Engineer: The target is RraB, a ribonuclease E inhibitor from an unclassified Gilliamella.

Target sequence: MKDQIQLAQQDTLAIIQELLEDGSDPHAMYIIEYHISSQNFDQLEKVAVEAYKLGYEATDPDEDVDDEGNVVIGFDIIAESPLNAESINNQIAQVITLANQFGVNYDGWGTYFEDGSDDDAEDVETLH

Starting minibinder, 76 residues: PLLTVEEVKELIKEEFERNRDKFAKAPSFFELFKLLYKIPKEALSRVKTREEKEEVKEILRKYERKALRIWREYRQ

Backbone model:
Amino acid sequence: MKDQIQLAQQDTLAIIQELLEDGSDPHAMYIIEYHISSQNFDQLEKVAVEAYKLGYEATDPDEDVDDEGNVVIGFDIIAESPLNAESINNQIAQVITLANQFGVNYDGWGTYFEDGSDDDAEDVETLH
Amino acid sequence: PLLTVEEVKELIKEEFERNRDKFAKAPSFFELFKLLYKIPKEALSRVKTREEKEEVKEILRKYERKALRIWREYRQ
């Protein structure tokens, strides 16, 4: 578990630097999606419950079939974070710990580009 | 120009299949992240409404999970 967490955390700073070089806003809050998979729906439900207790959200599980014909169920733990390696790495550690607790796979994470535009769902429209 | 969600779904599928071999062979999570990150940026730029963007994100999450699974299985 410790080695898995360290390996998952080692690329975060380089990723952040790449995103900043691409024009990402260093002051925005980013939605981070932690990708989880399992062959067991019941364990994913338990992960979702514990993720909610920690303040995360979770997506609905999706079924897929891998290249070997096996059913794989995926879902995501959804977080918000500044574009900061300490913050993201802390979340990575929490998510991997949770995944290992319930015997599910941590597959990685992703985020979406934010360039400083104010077109979020909660955008404030000022008439003044 | 803007596209429908269904047209964007086909764009995501085509881009994923074009890069399938690259996903499998990526030497690190950093390199895989870079390959995956550009697909959402392009796809989300093609739809306008919040509802459309949420539909596209659902499609993107499925393909991102598939790409990560391919990467993991190749490394075995």

Where does the binder sit?

Analyst: Its second helix lies against a hydrophobic patch formed by target I15, L19 and W109, and reaches the loop bearing Y112. Its third helix crosses acidic target strands carrying E33, D64, D76 and D107. All structures and effects on binding here are computed rather than measured.

Engineer: What does K38R do in the binder's second helix?

Analyst: Predicted binding stays about the same, so the starting design remains the running best. Neither lysine nor arginine keeps a lasting contact with the target.

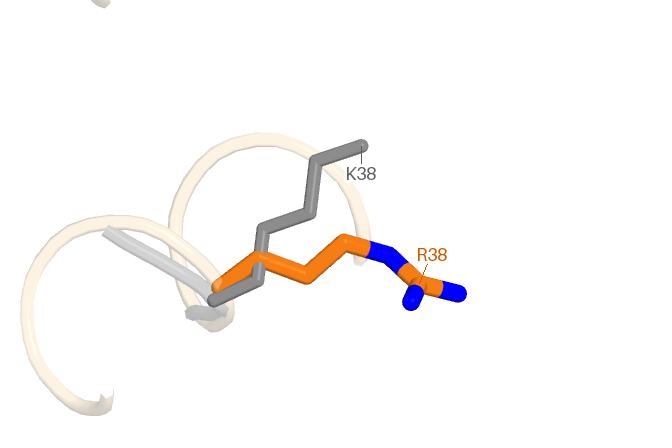
K38R, with the old side chain gray and the new orange; target residues, blue in close-ups, are too distant to appear here. Throughout, dashed lines are the polar contacts of just the one model drawn; the description keeps to bonds found in a majority of the models.

Engineer: And L68S, in the third helix?

Analyst: This mutant is a better predicted binder and becomes the running best. Leucine rests against target H35, D107 and G108, while serine touches only D107. Binder R65 and R69 now settle against target D76 and D107, respectively, although binder E64 loses its hydrogen bond to target H35. A smaller side chain may let the neighboring arginines approach the acidic strands.

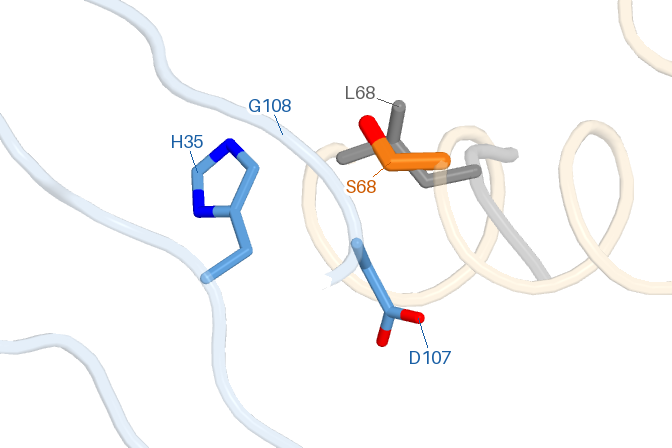
L68S beside target H35, D107 and G108.

Engineer: What about K53L, in the same helix?

Analyst: It is a far poorer predicted binder and is dropped. Lysine touches A121 in the target's tail, but the mutant cannot be placed reliably on the target, so contacts cannot explain the decline.

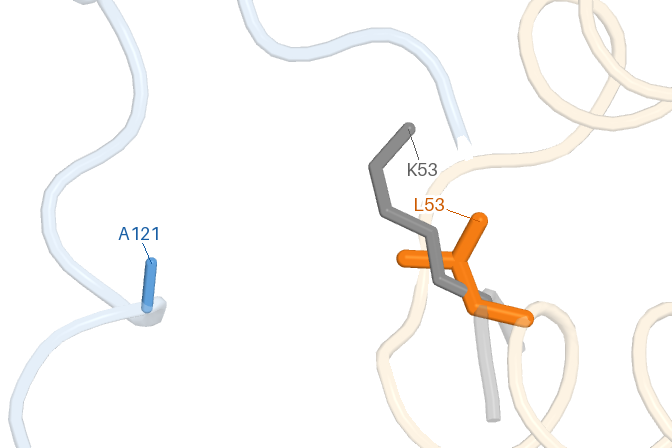
K53L near target A121.

Engineer: How does E64R fare, midway along that helix?

Analyst: It gives a better predicted binder and joins L68S in the running best. Glutamate sits near target E33, another negative charge. Arginine forms a salt bridge with E33, lies against target G110 and Y112, and hydrogen-bonds to the backbone of T111. Replacing repulsion with attraction probably helps.

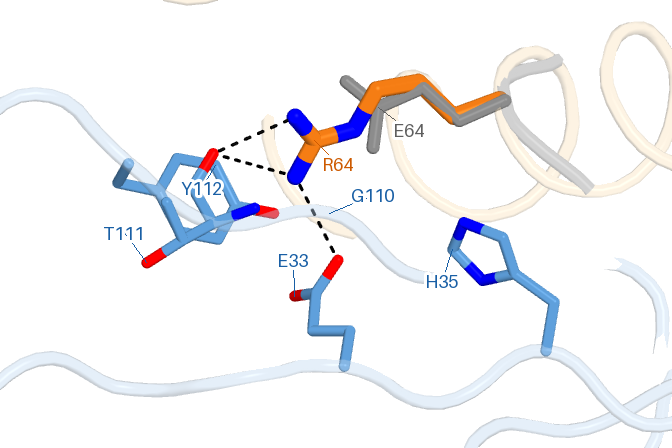
E64R with target E33, G110, T111 and Y112.

Engineer: What comes of F33W+R64I+K66F, spanning the second and third helices?

Analyst: Predicted binding is essentially unchanged, and the running best stands. At binder position 33, tryptophan keeps target I15 and L19 but trades W109 for E18. Isoleucine exchanges the arginine's contacts for target H35, and phenylalanine gives up the lysine's salt bridge to target D64. A new bridge from binder K41 to target D22 may compensate, but the individual effects cannot be separated.

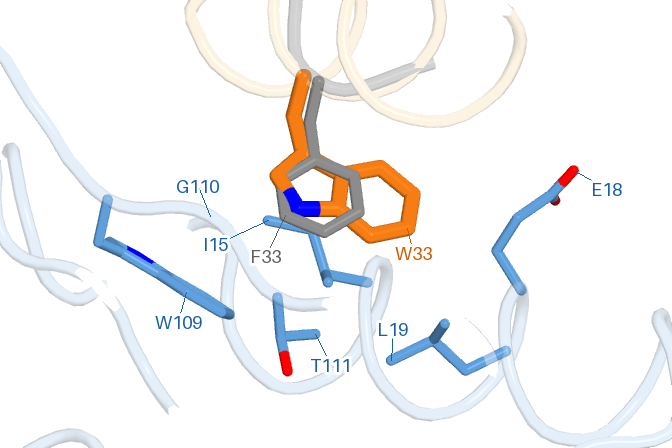
F33W among target I15, E18, L19 and W109.

Engineer: And F30L, early in the second helix?

Analyst: It is a comparable predicted binder and is not kept. Leucine preserves the backbone hydrogen bond to target D11 and the packing against D11, A14 and I15. It loses target E18, which gains a salt bridge with binder K34. The aromatic ring seems dispensable here.

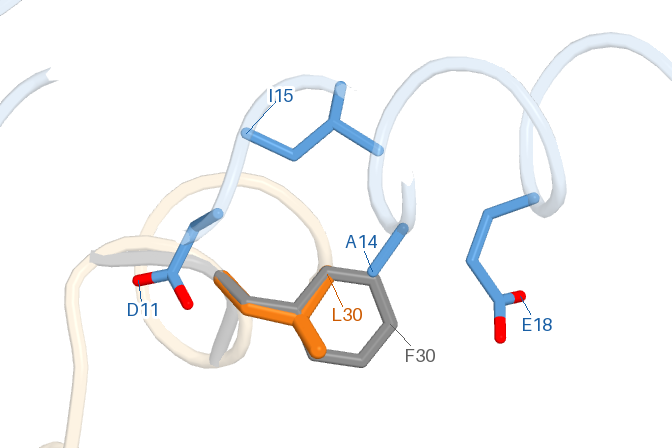
F30L against target D11, A14, I15 and E18.

Engineer: What happens with S68R?

Analyst: The result is a much poorer predicted binder, so serine stays. Beyond serine's contact with target D107, arginine reaches H35 and G108, hydrogen-bonding to H35 and the W109 backbone. However, binder Y37 loses its hydrogen bond to target D22, and binder R69 leaves target D107. The added bulk may disturb the wider fit despite good local contacts.

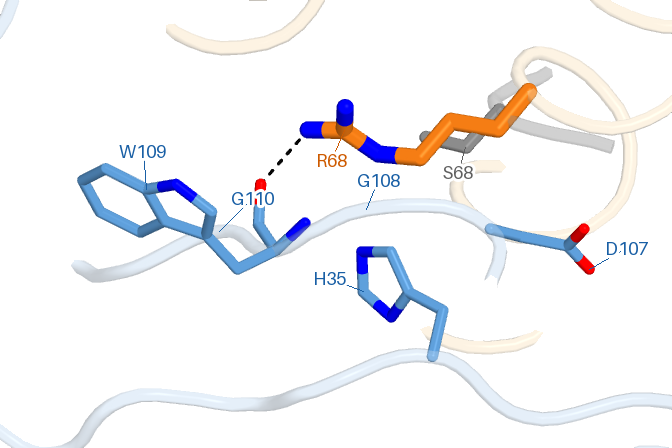
S68R with target H35, D107, G108 and W109.

Engineer: How about F33Y?

Analyst: That mutant is a poorer predicted binder and is set aside. Phenylalanine nestles among target I15, L19 and W109, whereas tyrosine retains only I15. Its hydroxyl may be hard to accommodate in this hydrophobic patch.

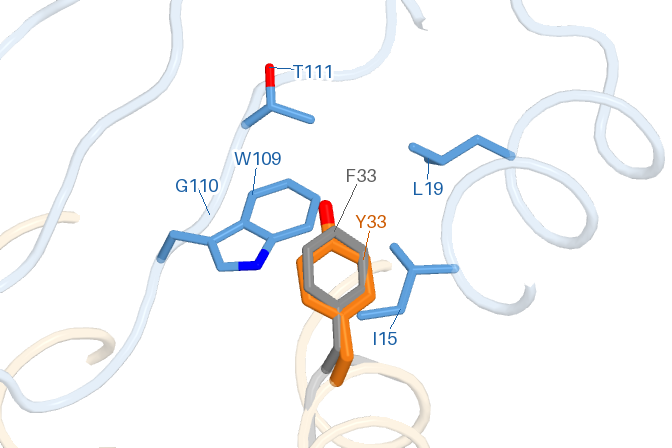
F33Y beside target I15, L19 and W109.

Engineer: And K41W+R64Y+S68R, across the second and third helices?

Analyst: Together they make a far poorer predicted binder, and none is kept. Tryptophan loses the lysine's contact with target F113 and its salt bridge to D118. Tyrosine forfeits the bridge to target E33 and only grazes H35. Binder R68 again presses against target H35, D107 and G108. Since S68R is very damaging alone, it could account for much of this.

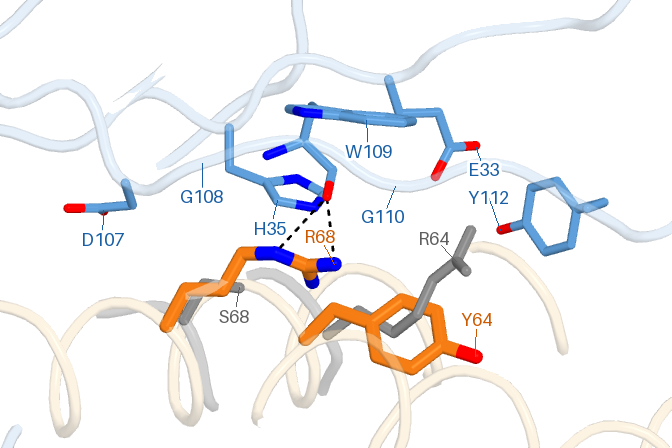
S68R and R64Y near target E33, H35, D107 and Y112.

Engineer: What does F29L+K41M+R69M do in those helices?

Analyst: This is a much poorer predicted binder, leaving the running best in place. Binder F29 fits against target I15, G108 and W109, but leucine merely brushes D11. At binder positions 41 and 69, methionine keeps contact with target F113 and V72, respectively, but loses the salt bridges to D118 and D64. Lost packing and lost charge pairing could both contribute.

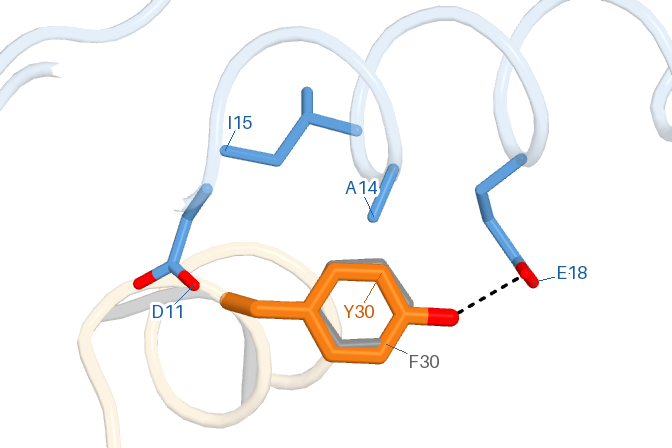
F30Y against target D11, A14, I15 and E18.



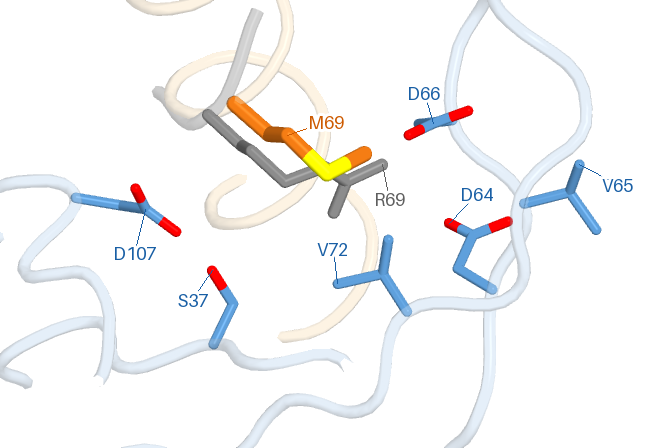
R69M with target D64, D66, V72 and D107.

Engineer: Stepping back to the mutant that comes just before that combination, what about F30Y?

Analyst: Predicted binding is about level with the same running best, so phenylalanine stays. Tyrosine keeps the contacts with target D11, A14 and I15, and hydrogen-bonds to E18 where phenylalanine simply leans on it. The hydroxyl finds a partner without an evident net benefit.

Engineer: And F29I+K38R+R69Q?

Analyst: A far poorer predicted binder results, and it is discarded. In the running best, binder F29 occupies the hydrophobic patch, K38 skims target D22, and binder R69 pairs with target D64. The mutant has no dependable placement, so its contacts are unknown. K38R was neutral earlier, which casts suspicion on the other substitutions.

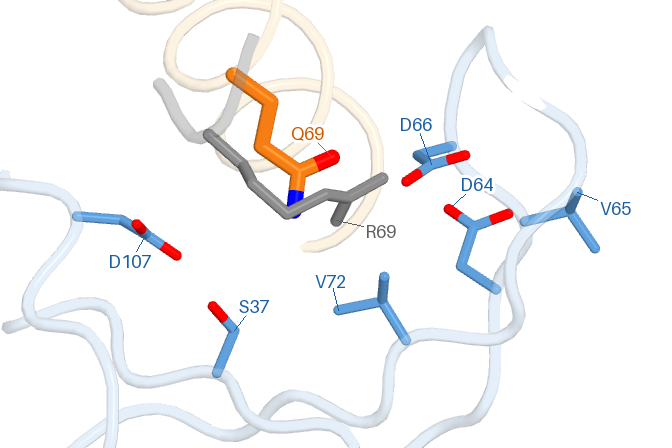
R69Q near target D64, V72 and D107.

Engineer: What about R61Y, in the third helix?

Analyst: It is a poorer predicted binder, so arginine remains. Arginine touches target T59 and forms a salt bridge with E33. Tyrosine instead meets target Y112, while binder P40 and K41 lose their hold on target Y112 and F113. The ring may unsettle that loop as well as removing a useful charge.

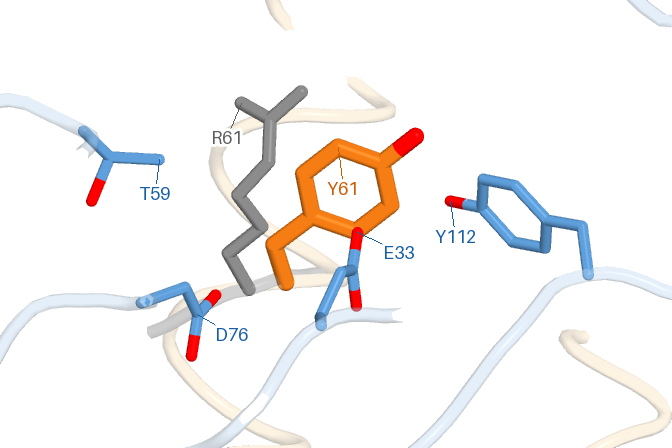
R61Y among target E33, T59, D76 and Y112.

Engineer: How does F29V fare?

Analyst: It makes a much poorer predicted binder and is rejected. Valine keeps the backbone hydrogen bond to target D11 but no longer reaches I15, G108 or W109. This isolates position 29 and suggests that its large ring matters, consistent with the mutants carrying leucine or isoleucine there.

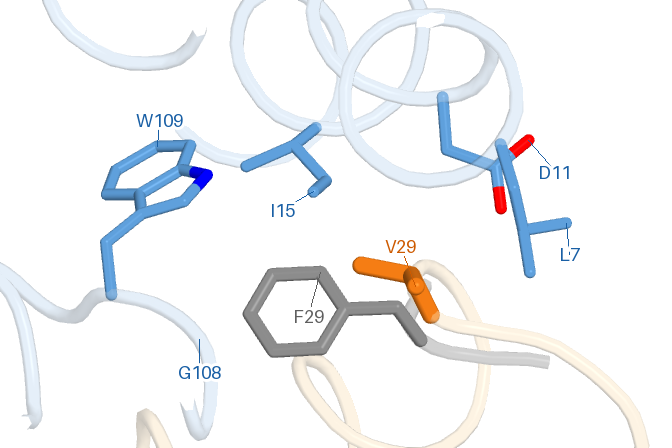
F29V with target D11, I15, G108 and W109.

Engineer: And L35R+K66R+I70L, in the second and third helices?

Analyst: This mutant is a better predicted binder and becomes the running best. Binder position 35 has no persistent target contact before or after. Binder R66 retains the lysine's salt bridge to target D64, and binder L70 just grazes target D67, where isoleucine had no stable partner. These small differences do not explain the gain, and no single substitution can take the credit.

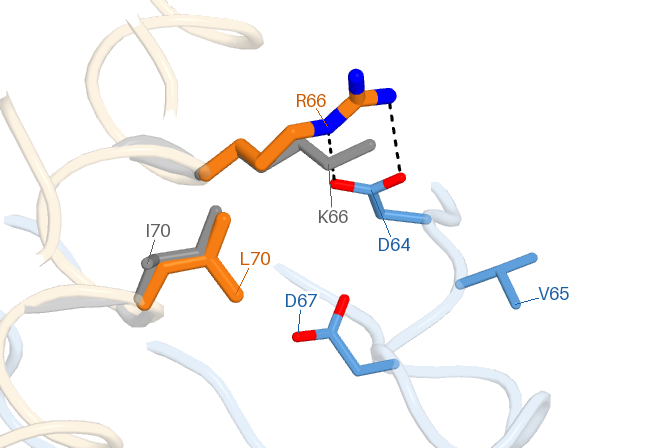
K66R and I70L beside target D64, V65 and D67.

Engineer: What follows from K34R+L44F+R72E, in the same helices?

Analyst: It is a far poorer predicted binder and is not carried forward. Binder positions 34 and 44 still touch target E18 and Y112, respectively. Binder R72 lies against target N105 and forms a salt bridge with D107, whereas glutamate scarcely reaches Y106 and D107. Reversing that charge is the likeliest cause, though it is not isolated.

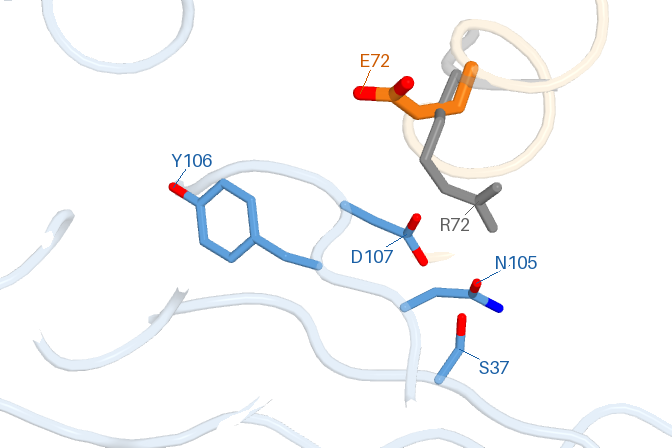
R72E near target N105, Y106 and D107.

Engineer: Which design is best overall?

Analyst: The one carrying L35R+E64R+K66R+S68 in place of L68, together with I70L, written in full as L35R+E64R+K66R+L68S+I70L. It is a far better predicted binder than the start, with a confidently modelled interface.

Final sequence: PLLTVEEVKELIKEEFERNRDKFAKAPSFFELFKRLYKIPKEALSRVKTREEKEEVKEILRKYRRRASRLWREYRQ

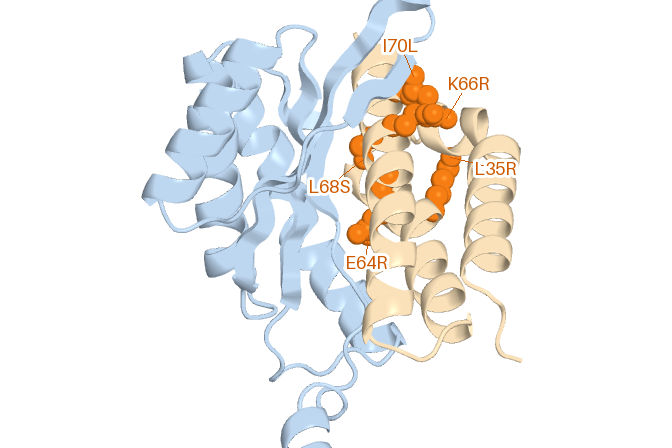
The final complex, with the target pale blue, the binder pale orange and the substituted side chains as orange spheres.

Engineer: So what does this target want from a binder?

Analyst: On the binder's second helix, the predictions favor phenylalanine at 29 and 33, covering target I15 and W109. Binder position 30 is more forgiving, accepting leucine or tyrosine.

On the third helix, they favor positive side chains facing the acidic strands: binder R61 and R64 at target E33, binder R65 at target D62 and D76, binder R66 and R69 at target D64, and binder R72 at target D107. At position 64, removing the negative charge may matter most, since isoleucine is tolerated in one combination. Amid these long side chains, position 68 does best with a small serine.

The predictions argue against smaller aliphatic residues at binder position 29, tyrosine at 33 or 61, bulk at 68, and acidic residues facing the target's own. They also favor keeping binder K53 over leucine, for reasons the contacts leave open.